# A minibinder at the surface of ribosome-binding factor A

The target is ribosome-binding factor A from Gammaproteobacteria.

Target sequence: MREFKRTDRVADQLQQELAVLIQREIKDPRLGMVTVSSVKVSRDLGYADIYITLLGENDAARIDENLKVLRHARGFLRSQIANRIKLRHVPELRFHYDESVVRGQRLSSLIDEAVADDRRRHEDDDEDEVR

Starting binder: SDAATILERLDFDYFEQERFGDEELREQASPAMEVQPRIYKAARRLLEDPGDEEARAELIRLLLELKRMMERMAATAERLEREQRRRDQ

Predicted starting complex, target first:
Amino acid sequence: MREFKRTDRVADQLQQELAVLIQREIKDPRLGMVTVSSVKVSRDLGYADIYITLLGENDAARIDENLKVLRHARGFLRSQIANRIKLRHVPELRFHYDESVVRGQRLSSLIDEAVADDRRRHEDDDEDEVR
Amino acid sequence: SDAATILERLDFDYFEQERFGDEELREQASPAMEVQPRIYKAARRLLEDPGDEEARAELIRLLLELKRMMERMAATAERLEREQRRRDQ
């Protein structure tokens, strides 16, 4: 049996439950479609660092607005986590924006570039007919 | 080459189900994880044989399918945001 990885299991549980709680239980019109990209829990389980992204949006002001809402809701979220996960102590939640904020844009750009390159390859083949 | 770039830079973390609290978004993201190994397989074939037109067509088709999944998820997110705003008014 490998060495116990309690913090990894807690981080996975927090990620799963926070994704649900943020989407379904926070009723604030300033909150967008937040996704929880990762959770890192301190070794003593005193703190959890929650990294979030926003679907489609990459505006710095909107990011700050969403972080403010989440940070204001920390007490509510901790209470809900206590009801959903059996922990002796619910970690203090610290919200951060995942600096991989452009993942969707990068993925879309990669696809567009591959498709454009493929189209140019076929256009070059068609040019032989004209010459 | 394009195949090497795709193998190196394609990031399926965007579709991981644990990131979404909304069930509709999770369901929309789930098929993308099944497409991932097929994309890698087609890209690897192209890396080994750049003239493999069948692998190239397969890769482009799968990438376009992935982009359609992203577009559906973005549309769902926008709809859910509108619904949230209406309820809070």

Every structure and effect reported here rests on computational prediction rather than measurement.

## The middle of binder helix 3

Once K67N is made in the starting binder, the initial template, the predicted interaction with the target is undermined. K67 lies against target I111 and forms a salt bridge with target D112. Asparagine is shorter and uncharged, so it probably cannot replace these contacts, and the variant has no reliable modelled pose.

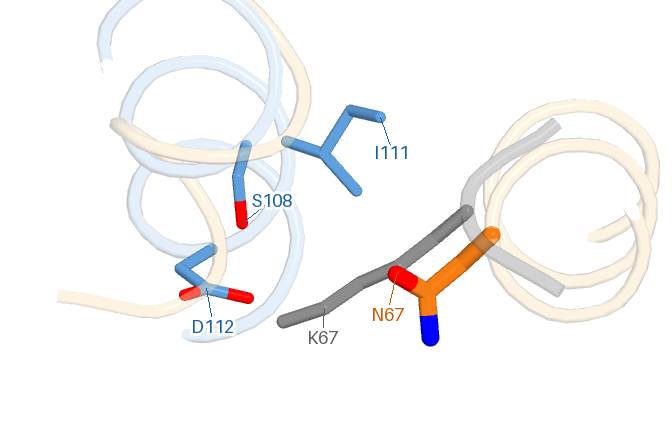
K67N overlaid on the template's pose near target S108, I111 and D112, with the old side chain gray, the new one orange and target residues blue. Here and below, any dashes link polar atoms that lie close in one sampled model; the text counts only contacts that most of the models share.

For the K67R variant, the predicted strength of binding shrinks. Arginine retains the positive charge, yet the binder cannot be placed with confidence. Charge alone appears insufficient: lysine's slender chain may fit beside target I111 and D112 better than a broad guanidinium group. The template keeps K67.

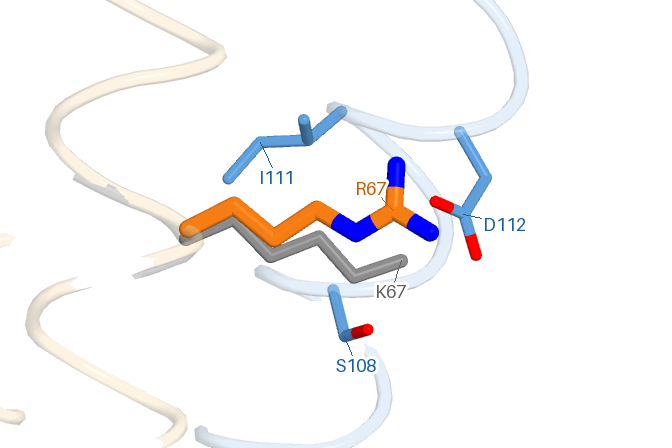
K67R overlaid on the template's pose near target S108, I111 and D112.

## The binder's C-terminal end

Once D88A is introduced, the binder is predicted to hold the target far more tightly. D88, at the end of helix 3, has no stable contact, whereas A88 nestles against target V20 and Q23 and makes a backbone hydrogen bond to target R24. Binder Q84 also gains packing and a hydrogen bond with target V36, although binder D13 loses its salt bridge to target R103.

A small, helix-favoring alanine plausibly lets this end settle where a carboxylate would be costly to bury. This variant becomes the template.

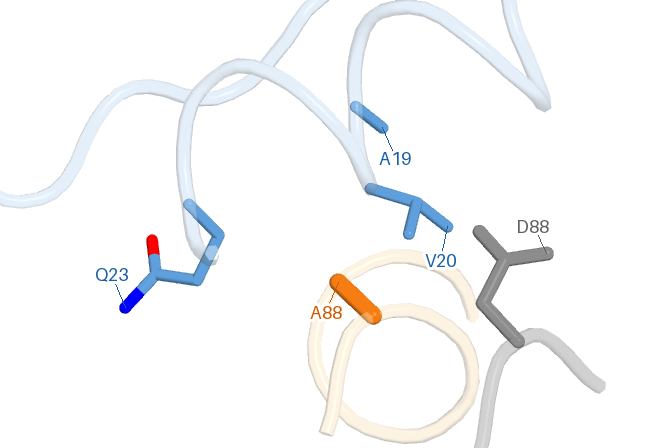
D88A near target A19, V20 and Q23, with the old binder overlaid on the new pose.

## The binder loop and both ends of helix 3

The loop mutation D13Y leaves predicted binding greatly weakened relative to the template. Here D13 only grazes target R103, yet the tyrosine variant has no dependable pose. So slight a contact does not explain the loss; aspartate may help shape the loop.

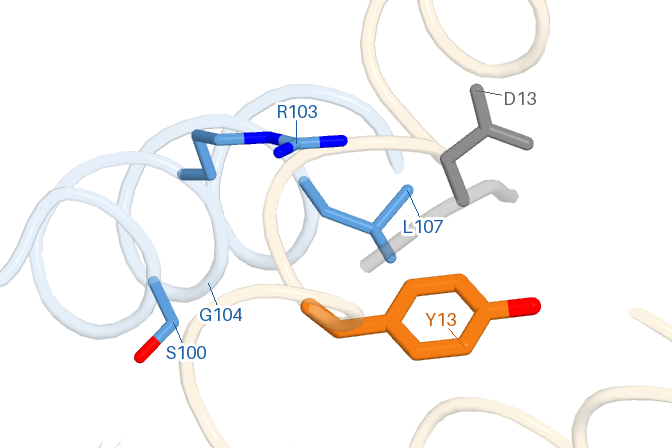
D13Y overlaid on the template's pose near target S100, R103, G104 and L107.

Once Q84I is made, the modelled interaction is severely undermined. Q84, late in helix 3, touches target A19 and V36 and hydrogen-bonds to the backbone of V36, a strand residue. Isoleucine keeps only the A19 contact, suggesting that a nonpolar side chain cannot stand in for the amide.

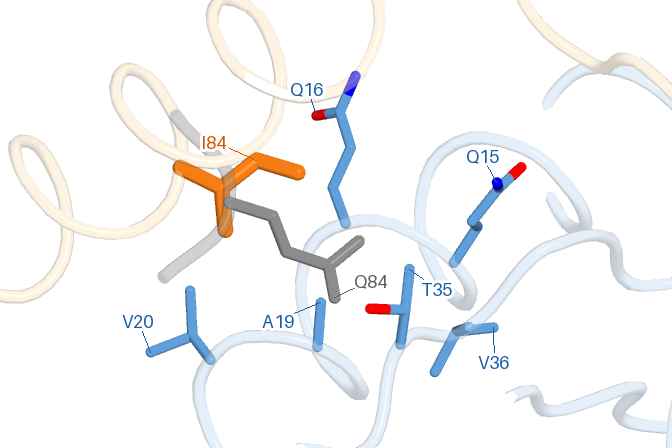
Q84I beside target A19, T35, V36 and their neighbors.

For the R56P variant, expected binding strength falls sharply. R56, early in helix 3, rests against target R121 despite their like charges, while proline merely brushes target D118. Any relief from repulsion is probably outweighed by lost packing or by proline's tendency to disrupt helices.

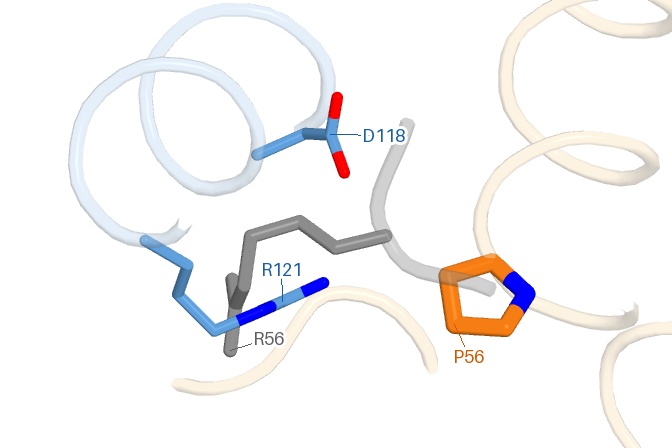
R56P beside target D118 and R121.

With D11N in its loop, the binder is predicted to bind far more loosely. D11 forms a salt bridge with target R103, and the variant cannot be reliably positioned. Asparagine is nearly the same size but neutral, which points to the negative charge as the important feature.

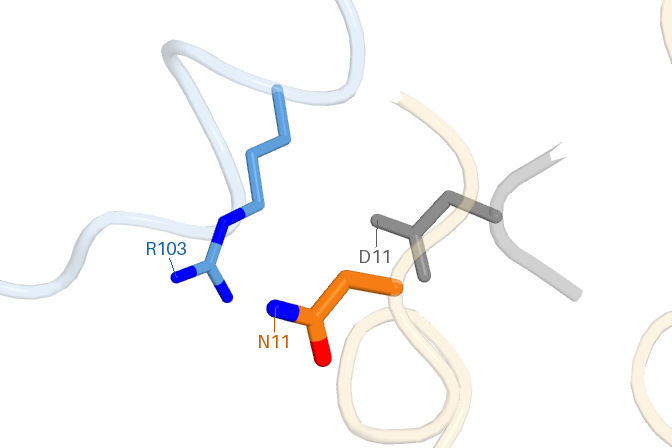
D11N beside target R103.

The mutation F15H greatly weakens computed binding relative to the template. F15, also in the loop, leans on target L107, whereas histidine yields no clear binding arrangement. Its smaller, more polar ring is probably a poor partner for leucine.

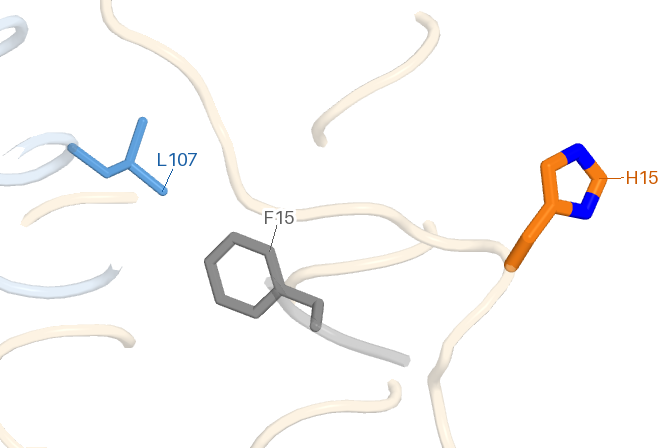
F15H overlaid on the template's pose near target L107.

Once Q84Y is made, the predicted interaction is badly undermined. Tyrosine keeps none of glutamine's contacts with target A19 and V36, and the pose shifts. Binder A88 leaves target V20, and binder Q89 loses its backbone hydrogen bond to target R24. The ring seems too bulky for this site, unsettling the neighboring contacts as well.

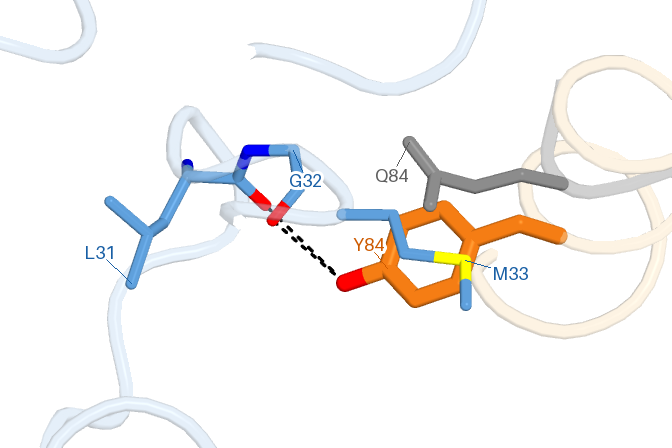
Q84Y with target L31, G32 and M33, the old binder overlaid on the new pose.

For the Y14H variant, modelled binding strength drops steeply. Y14 reaches from the loop across target S100, R103 and G104; with histidine, the binder's placement is uncertain. Glycine leaves an open patch on a helix, which the larger tyrosine ring may cover better.

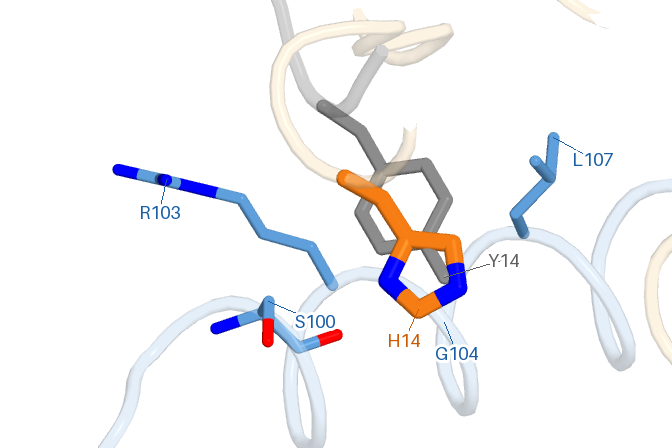
Y14H beside target S100, R103, G104 and L107.

## Along the target's C-terminal helix

Once L64Y is introduced into helix 3, the binder is expected to hold the target much more loosely. Both leucine and tyrosine touch target V115, and binder R9 even gains a salt bridge with target E113. The contacts do not account for this result.

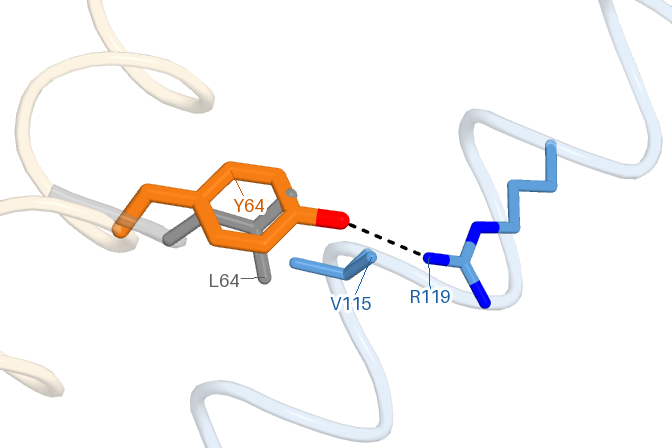
L64Y beside target V115 and R119.

The mutation K67H leaves predicted binding far weaker than the template's. In this template, K67 hydrogen-bonds to target S108 as well as meeting I111 and D112. Histidine, shorter and mostly neutral, probably cannot serve all three partners, and no trustworthy pose emerges.

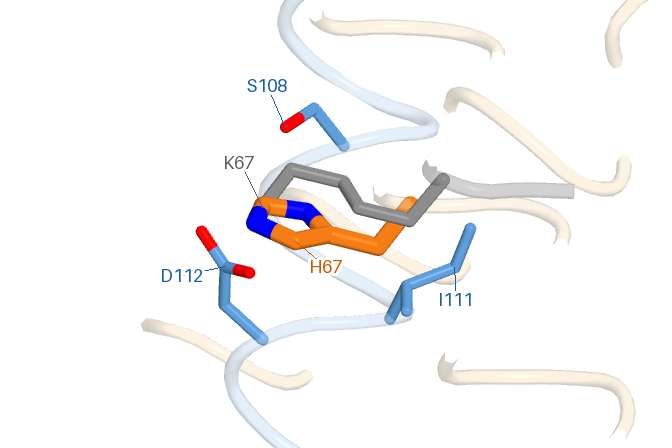
K67H overlaid on the template's pose near target S108, I111 and D112.

Once K67E is made, the computed interaction is severely undermined. The variant has no well-defined pose, and its carboxylate would presumably repel target D112, lysine's salt-bridge partner. Together, the mutations at this position suggest that both charge and shape matter.

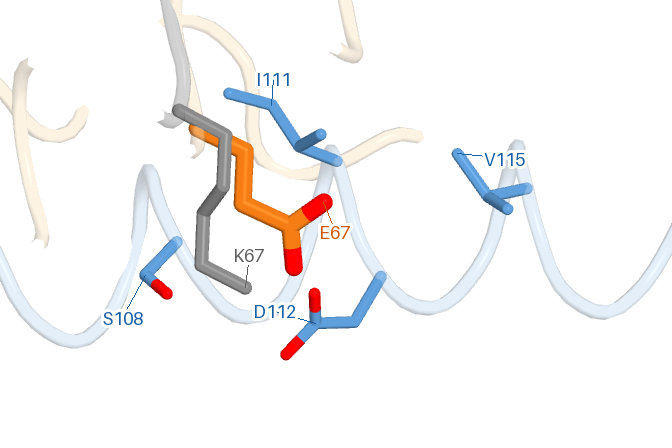
K67E overlaid on the template's pose near target S108, I111, D112 and V115.

For the E18W variant, predicted binding strength stays about the same. E18, in the loop, only skims target K40, while tryptophan settles on target S100. Binder Q17 and F20 gain contacts with target S100 and K40 respectively, but binder L66 loses its contact with target I111. These changes may offset one another, and the template keeps E18.

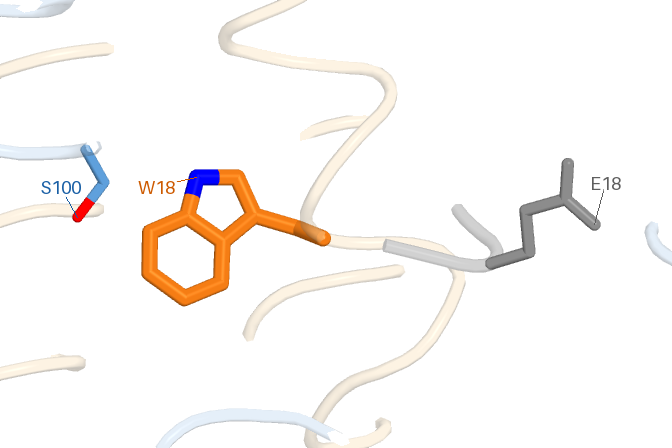
E18W near target S100, with the old binder overlaid on the new pose.

With L63H in helix 3, the binder is predicted to bind far more loosely. L63 sits against target I111, pairing two aliphatic side chains. Polar histidine probably suits that hydrophobic contact poorly, and the variant's position on the target is unresolved.

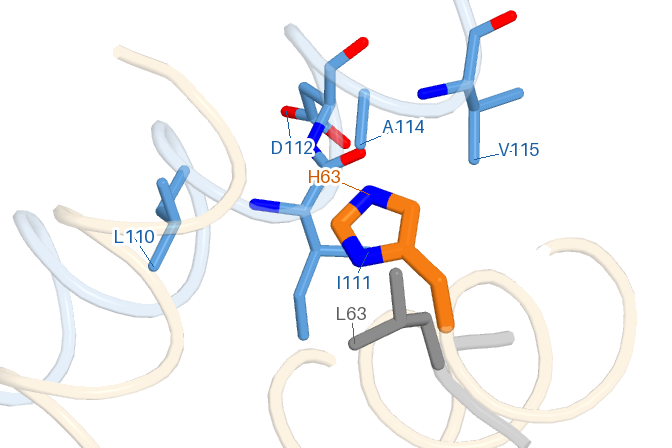
L63H overlaid on the template's pose near target L110, I111, A114 and V115.

The mutation F15V weakens modelled binding relative to the template. Valine makes no lasting contact where phenylalanine meets target L107, and binder Y14 comes away from target R103. Valine is nonpolar but apparently too short; considered alongside F15H, it suggests a need for both reach and hydrophobicity.

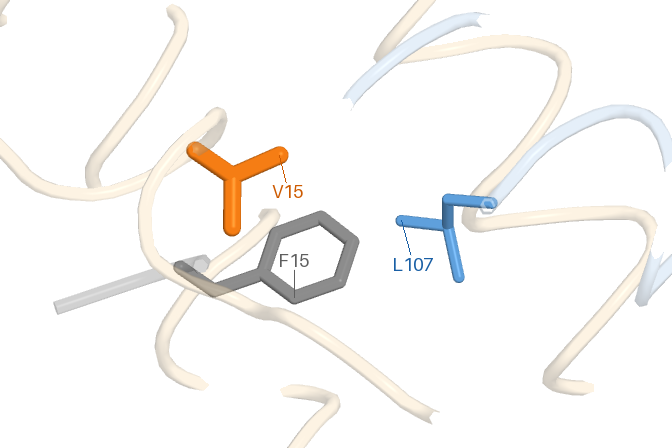
F15V beside target L107.

## The target strand at V36

For the Q84E variant, expected binding strength shrinks greatly. No convincing pose remains, although glutamate closely matches glutamine in shape. It adds a charge and, like isoleucine, cannot donate a side-chain hydrogen bond to the backbone of target V36, which may explain the loss.

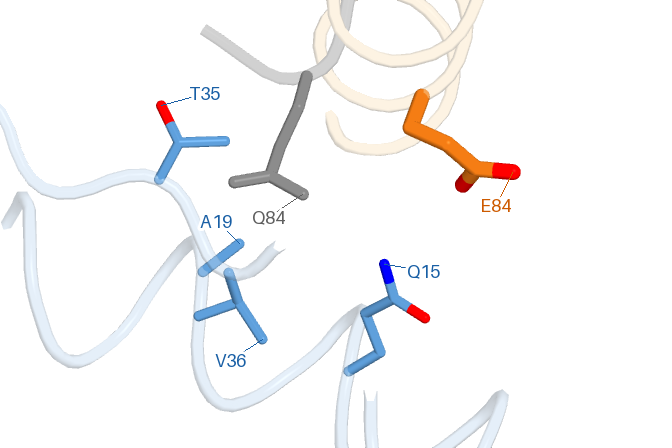
Q84E beside target Q15, A19, T35 and V36.

## The target leucines L107 and L110

Once L10M is introduced into the loop, the binder is predicted to bind more tightly. Methionine touches target L107 and L110 just as leucine does, while binder E18 gains a backbone hydrogen bond to target K40. The unbranched, flexible side chain may let the loop settle better, though its unchanged partners leave the cause uncertain. The mutation is carried forward.

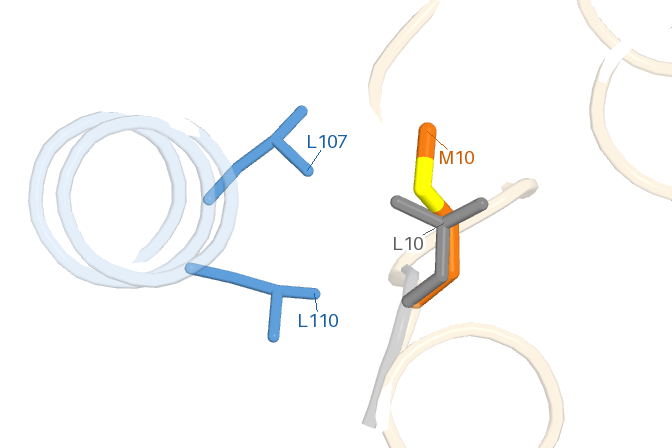
L10M beside target L107 and L110.

## The whole interface

The best design in the series combines D88A and L10M, and its predicted binding is far better than that of the starting binder.

Final sequence: SDAATILERMDFDYFEQERFGDEELREQASPAMEVQPRIYKAARRLLEDPGDEEARAELIRLLLELKRMMERMAATAERLEREQRRRAQ

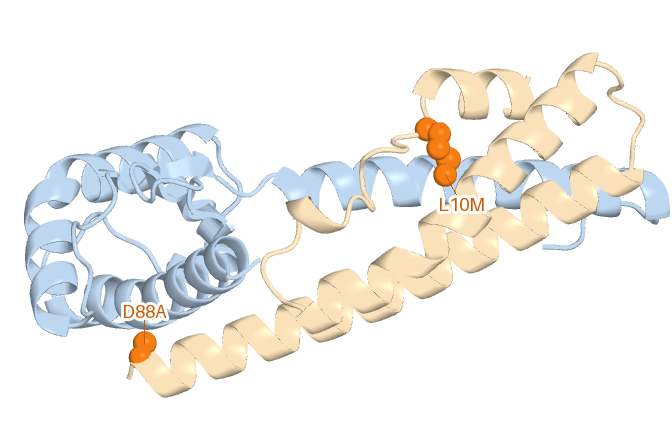
The final complex, with the target pale blue, the binder pale orange and the side chains of binder M10 and A88 as orange spheres.

The predictions favor a binder that engages this target through three regions. In the binder loop, they favor flexible, nonpolar M10 against target L107 and L110, acidic D11 opposite target R103, and large aromatic rings at Y14 and F15 over target G104 and L107. Position 13 prefers aspartate to tyrosine, while position 18 tolerates tryptophan.

Along helix 3, they favor aliphatic L63 and L64 against target I111 and V115, with lysine at 67 reaching target S108 and D112. At the binder's C-terminal end, they favor glutamine at 84 for the backbone of target V36, and small, neutral alanine at 88 beside target V20 and Q23.

The predictions argue against histidine at the packing positions 14, 15 and 63, proline at 56, tyrosine at 64, and acidic side chains at 67, 84 or 88. They also disfavor seemingly conservative mutations at the polar anchors D11, K67 and Q84, where charge, shape and hydrogen bonding appear to need a close match.